A minibinder against a GNAT family acetyltransferase

A surface that mixes nonpolar and charged groups poses two problems at once: a binder must cover the hydrocarbon, and it must leave the charges either paired or open to water. The target here, an acetyltransferase (GNAT) family protein from Bacillota, presents such a site across several strands and the loops and helices around them. The binder is a helical protein of 70 residues.

Target sequence: MVTLRKMNKSDVPILYNMAMRSFEPDYDKYGVYPPLLKTKTKSFLPPLMFGKVILADDKIIGGAFVVGIGKKGEIGAIFIDPIHQKKGYGQQIMLEIEKQYPKVRKWKLETPGDSFGLHRFYESLGYIKTGEMKDQKSGIVGFIYEKNL

Starting binder sequence: MNHEYGISKSFLSRQLEFIEEKLKAFSQELYEKVMKKKEELEKKGKNIDTLAKIVHWAADILEKYLEENQ

The binder meets the target through its N-terminal loop, helix 1 and helix 3. Each mutant carries one swap in the binder and is compared with the parent sequence, meaning the best design up to that point. Only a swap that ranks higher is carried forward. All structures and binding effects described here are computed predictions that only experiments could confirm.

1. Q15→W, in helix 1, ranks lower than the parent sequence. Glutamine rests against target F50, while tryptophan also reaches target F65, V66, V67 and G76. Although a few contacts form elsewhere, binder S10 loses its hydrogen bonds to target E74 and K108, and binder F11 loses target F65. The bulky indole probably gains its surface at its neighbours' expense.

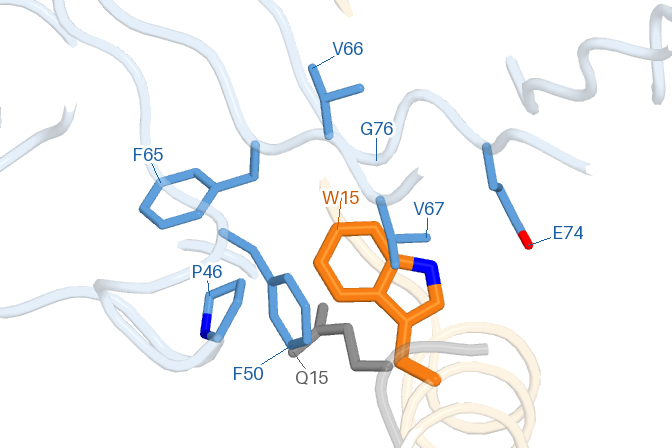
Q15→W, with the old side chain in gray, the new one in orange, and target residues including F50, F65 and V67 in blue. Each close-up shows one of several predicted models, with close polar atoms joined by dashes; the text goes by what most predictions agree on, which may be fewer bonds.

2. N2→K, in the N-terminal loop, leaves the ranking about the same. Asparagine lies against target F121, whereas lysine only grazes target I78 and L118. The new positive charge finds no partner among these nonpolar residues.

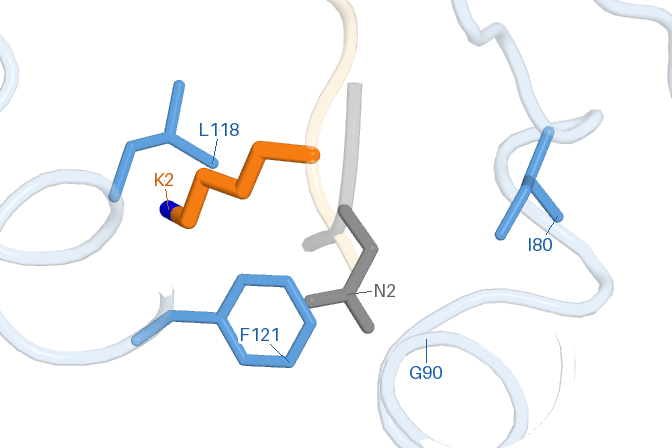
N2→K beside target I80, G90, L118 and F121.

3. With E17→M in helix 1, the mutant ranks level with the parent sequence. Glutamate touches target I69 and forms a salt bridge with target K72. Methionine gives up the bridge and keeps only a trace of the I69 contact, which suggests that this ion pair adds little to predicted binding.

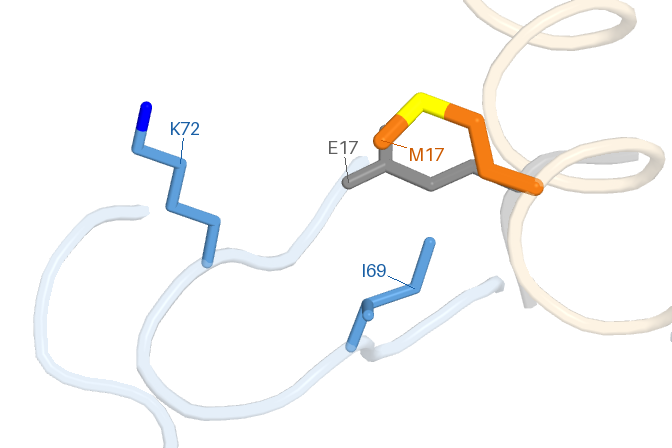
E17→M with target I69 and K72.

4. E63→D, in helix 3, makes no appreciable difference. The swap keeps the charge but removes a methylene group, so the side chain draws back until it scarcely meets target M49. That contact appears dispensable.

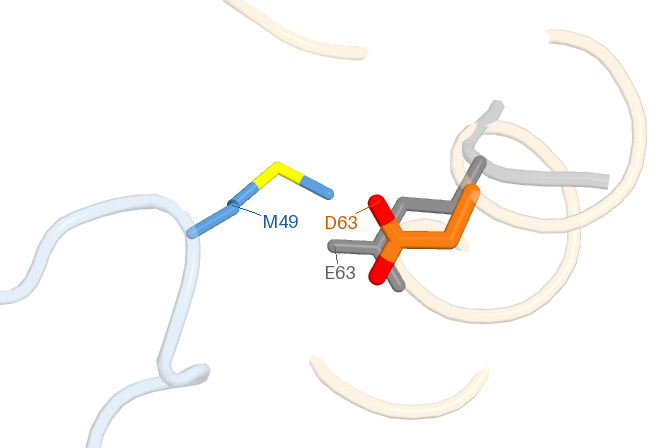
E63→D next to target M49.

5. The helix 3 mutant A59→I ranks about the same as the parent sequence. Alanine already sits against target P47 and M49, and the larger isoleucine reaches no further partner. Meanwhile binder I19 loses touch with target F50, and the added hydrocarbon brings no net gain.

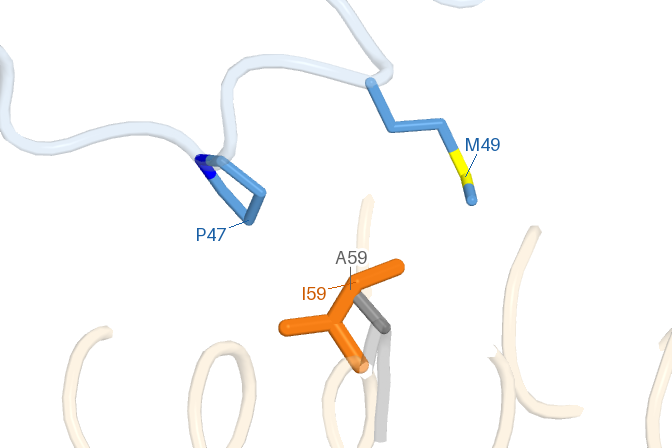
A59→I alongside target P47 and M49.

6. H56→V, also in helix 3, ranks higher. Histidine forms a hydrogen bond to the backbone of target L45 and leans on target P47, while valine only brushes the two. Binder I7 and A52 lose target G76 and L45, respectively, and binder R14 is no longer close to the like charge of target K108. A small nonpolar residue may sit more easily beside this target loop, but the contacts, being mostly losses, do not settle the cause. V56 enters the parent sequence.

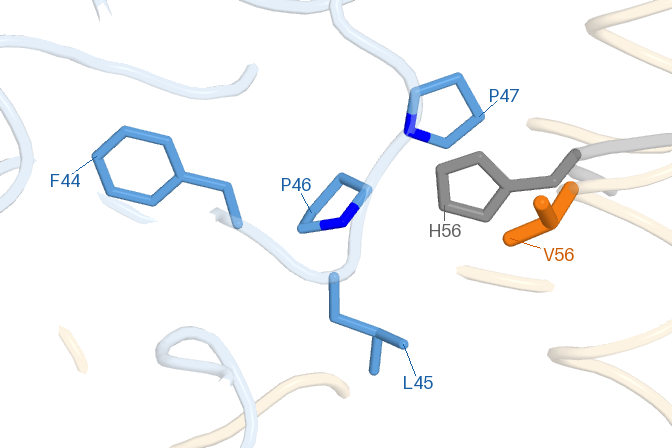
H56→V beside target F44, L45, P46 and P47.

7. F11→L, in helix 1, ranks lower than the new parent sequence. Phenylalanine spans two target strands, covering F65, V66 and V67 on one and E74, I75 and G76 on the other. Leucine retains the backbone hydrogen bond to target E74 but touches only E74 and G76. Nonpolar character alone does not seem to replace the broad, flat ring.

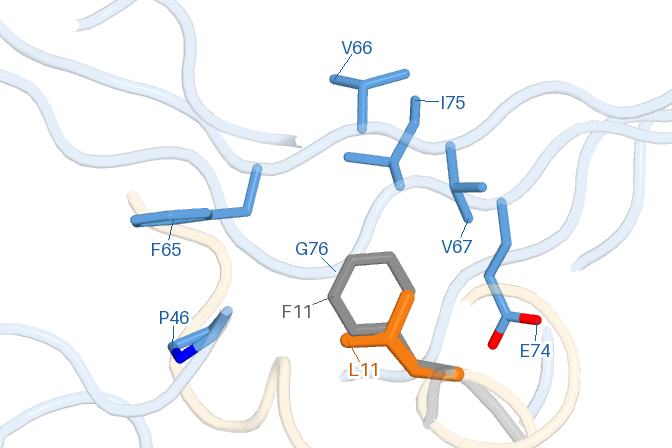
F11→L among target F65, V66, V67, E74, I75 and G76.

8. The ranking holds steady with S10→D in helix 1. Serine forms hydrogen bonds to target E74 and K108. Aspartate makes a salt bridge with that lysine but brings a negative charge close to the glutamate, and binder F11 loses its backbone hydrogen bond. The gain and the costs plausibly cancel.

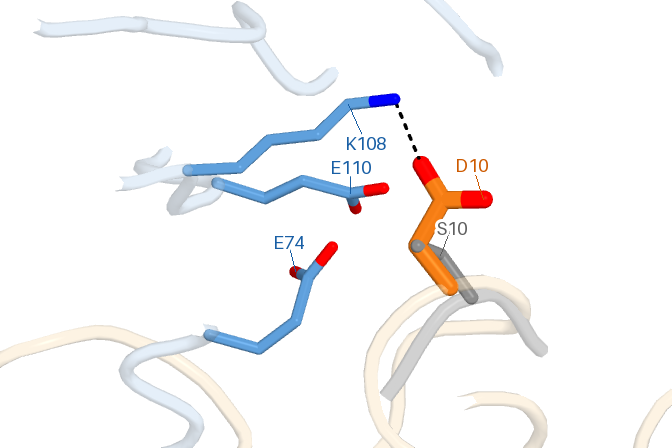
S10→D with target E74, K108 and E110.

9. M1→F, at the binder's N terminus, ranks neither higher nor lower. Methionine, which lies by target Q85 in the starting model, contacts target L118, F121 and Y122 in the current parent sequence. Phenylalanine only skims target Q85, L118 and F121, so its ring makes little use of this aromatic patch.

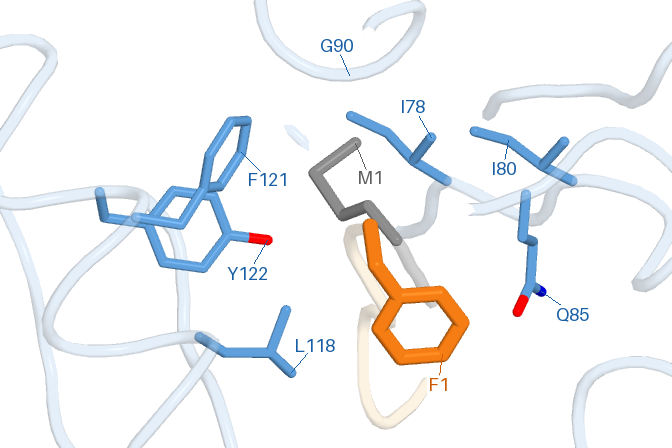
M1→F near target Q85, L118, F121 and Y122.

10. N2→F leaves the rank essentially unchanged. In the current parent sequence, this loop asparagine forms hydrogen bonds with target S22 and the backbone of target I80. Phenylalanine trades them for contacts with target I78, I80, G90, M94 and F121, while binder M1 loses target L118. Since an amide, a cation and an aromatic ring fare alike, position 2 appears undemanding.

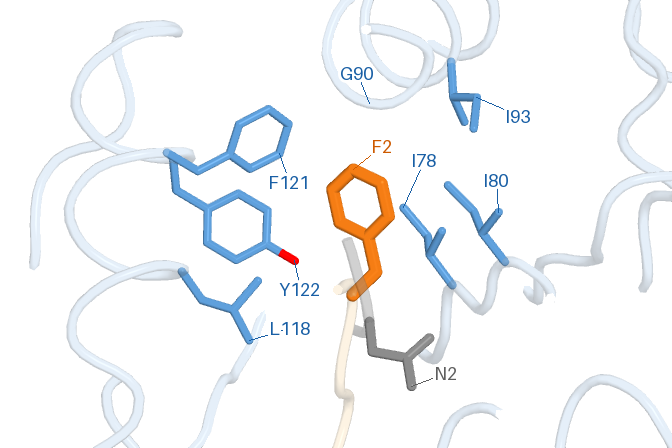
N2→F among target I78, I80, G90 and F121.

11. The F11→E mutant ranks lower. Glutamate touches only target E74 and G76, giving up both the ring's reach across the strands and the backbone hydrogen bond to E74. Those losses, together with an acid placed in largely nonpolar surroundings, are a likely cause.

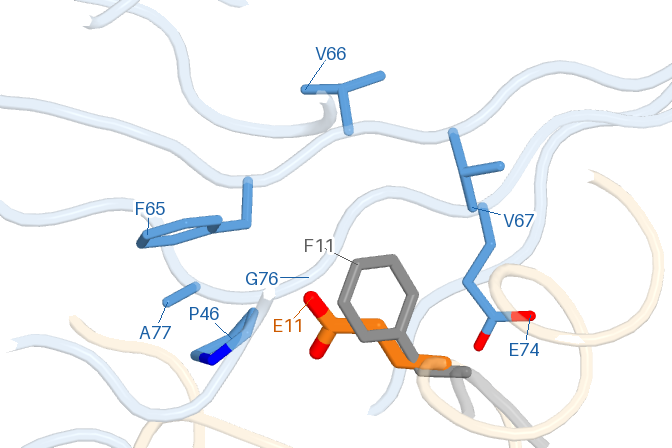
F11→E with target F65, V66, V67, E74 and G76.

12. S10→H ranks on a par with the parent sequence. Histidine keeps a hydrogen bond to target E74, adds one to target E110, and lies against target K108 instead of bonding to it. This charged cluster seems to accept several polar arrangements equally well.

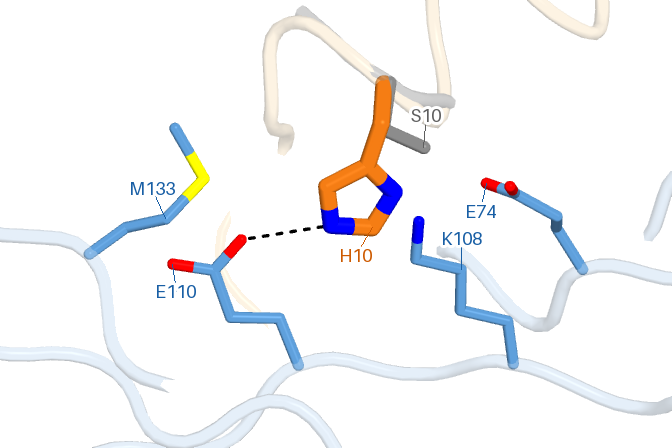
S10→H beside target E74, K108, E110 and M133.

13. With F11→D, the rank stays about the same. Aspartate touches only target E74 and G76 and sits near the like charge of E74, though the backbone hydrogen bond survives. Other contacts shift, and binder E4 gains a hydrogen bond to the backbone of target E110, which may compensate. The contacts do not clearly explain why aspartate is tolerated when leucine and glutamate are not, so loss of the ring cannot be the whole explanation for those mutants.

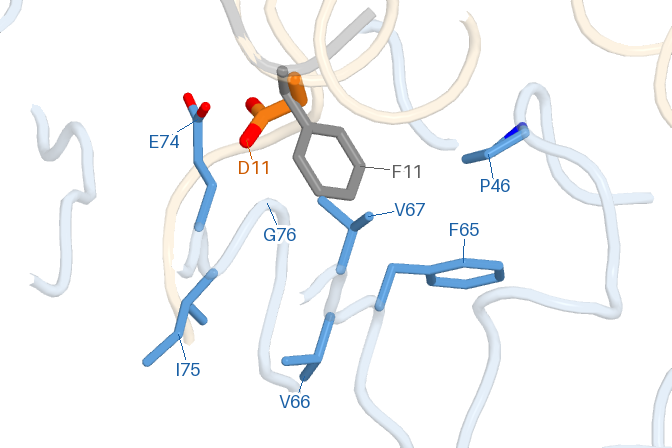
F11→D among target F65, V67, E74, I75 and G76.

14. H3→Y, in the N-terminal loop, has little effect on the ranking. Histidine contacts target I75, L109 and Y122. Tyrosine lies against target I78, L118, F121 and Y122, with backbone hydrogen bonds to I78 and Y122. This loop changes partners from model to model, which may be why extra contacts count for so little.

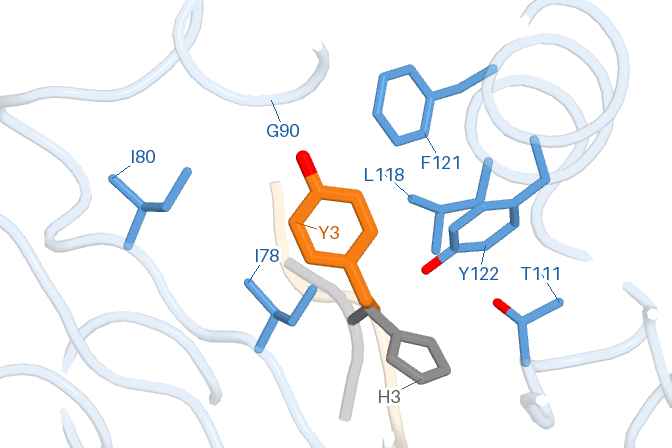
H3→Y near target I78, L118, F121 and Y122.

15. The E21→I mutant, altered in helix 1, ranks higher. Glutamate rests against target I69, whereas isoleucine hardly reaches it, and binder M1 loses target L118. Closer packing therefore cannot account for the gain. One possibility is that it helps to remove a carboxylate, which needs water, from beside a nonpolar residue. I21 joins V56 in the parent sequence.

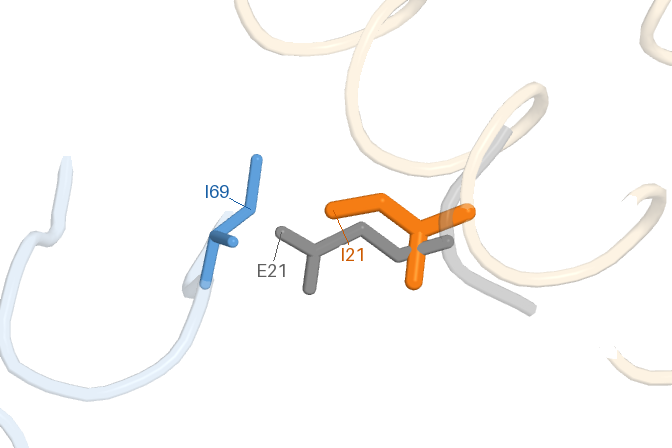
E21→I next to target I69.

16. Q15→M ranks higher than that parent sequence. Where glutamine meets only target F50, methionine also engages target P46, P47 and V67, and binder R14 is no longer near the like charge of target K72. The slender, flexible thioether probably suits this nonpolar patch because, unlike tryptophan, it fits without costing binder S10 and F11 their contacts. M15 is carried forward.

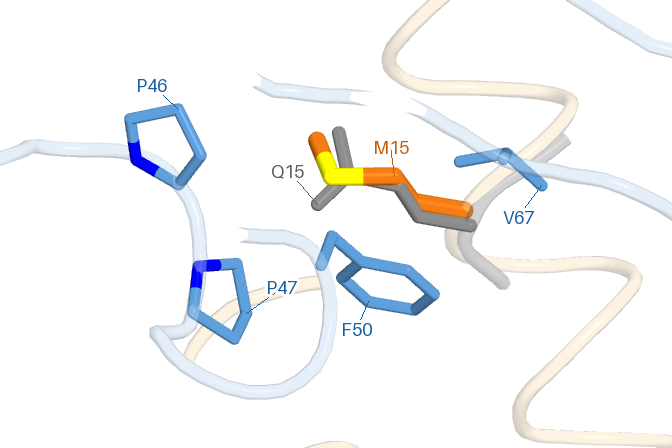
Q15→M with target P46, P47, F50 and V67.

17. E4→A, in the N-terminal loop, ranks about level. Glutamate lies against target A77 without forming a salt bridge, and alanine makes only glancing contact with target F23, G76, A77 and E110. Neither the charge nor the length seems necessary.

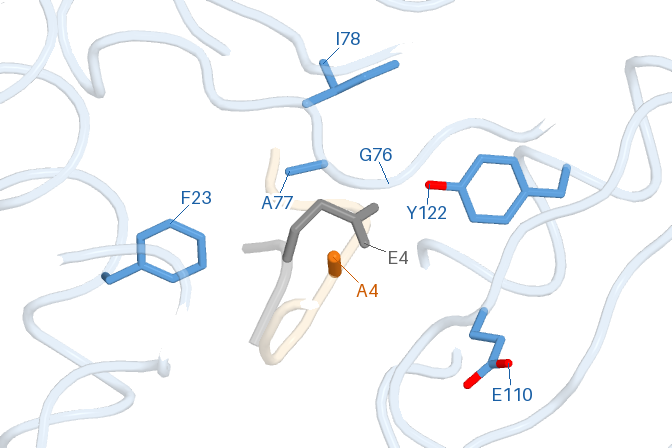
E4→A beside target F23, G76, A77 and E110.

18. No real change in rank follows from M1→A. Methionine's contacts with target L118 and F121 give way to an alanine contact with target I78, and binder A52 parts from target L45. Taken with the phenylalanine mutant, this suggests that size matters little at position 1.

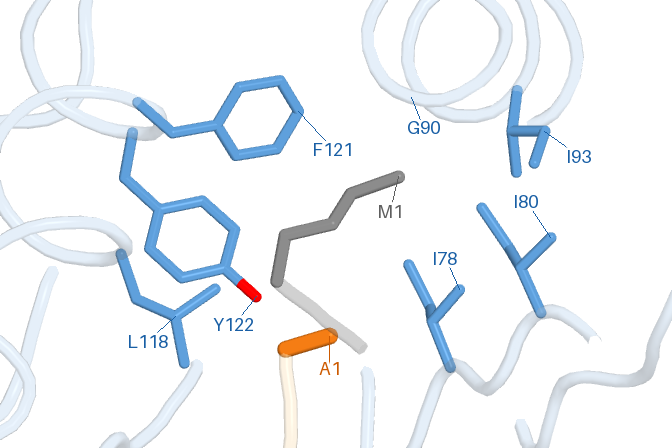
M1→A near target I78, L118 and F121.

19. E4→D ranks much like the parent sequence. The shorter acid keeps the contact with target A77 and adds target G76, but it too forms no salt bridge. This fits a position that contributes little through its side chain.

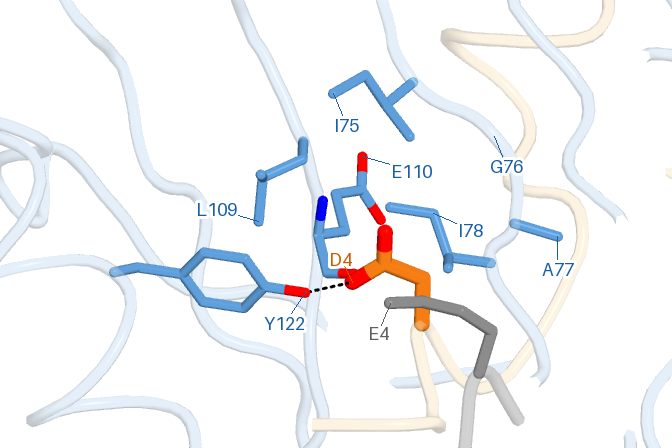
E4→D with target G76, A77, I78 and E110.

The best design overall combines Q15→M, E21→I and H56→V. It ranks far higher than the starting design, and its interface is predicted with confidence.

Final binder sequence: MNHEYGISKSFLSRMLEFIEIKLKAFSQELYEKVMKKKEELEKKGKNIDTLAKIVVWAADILEKYLEENQ

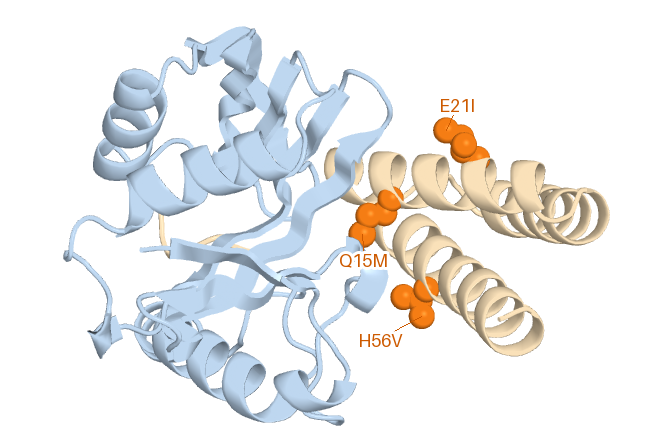
The whole final complex, with the target in pale blue, the binder in pale orange, and the side chains that differ from the start as orange spheres.

The predictions favor a binder whose helix 1 lays nonpolar side chains across the target's strands and the neighbouring F50. Binder F11 and M15 are central, supported in the model by F18 and I19, which are not varied here. Phenylalanine is the safest choice at position 11: leucine and glutamate rank lower, and aspartate is tolerated for unclear reasons. Position 15 does best with a flexible nonpolar chain of moderate size. At the margins, isoleucine is preferred to glutamate at position 21, beside target I69, and valine to histidine at position 56, beside target L45 and P47.

Binder position 10 accepts serine, aspartate or histidine against target E74 and K108, and none of the swaps at positions 1 to 4, 17, 59 or 63 appreciably alters predicted binding. The predictions argue against crowding position 15 with a large ring, and against assuming that one more hydrogen bond, salt bridge or contact will by itself improve a design.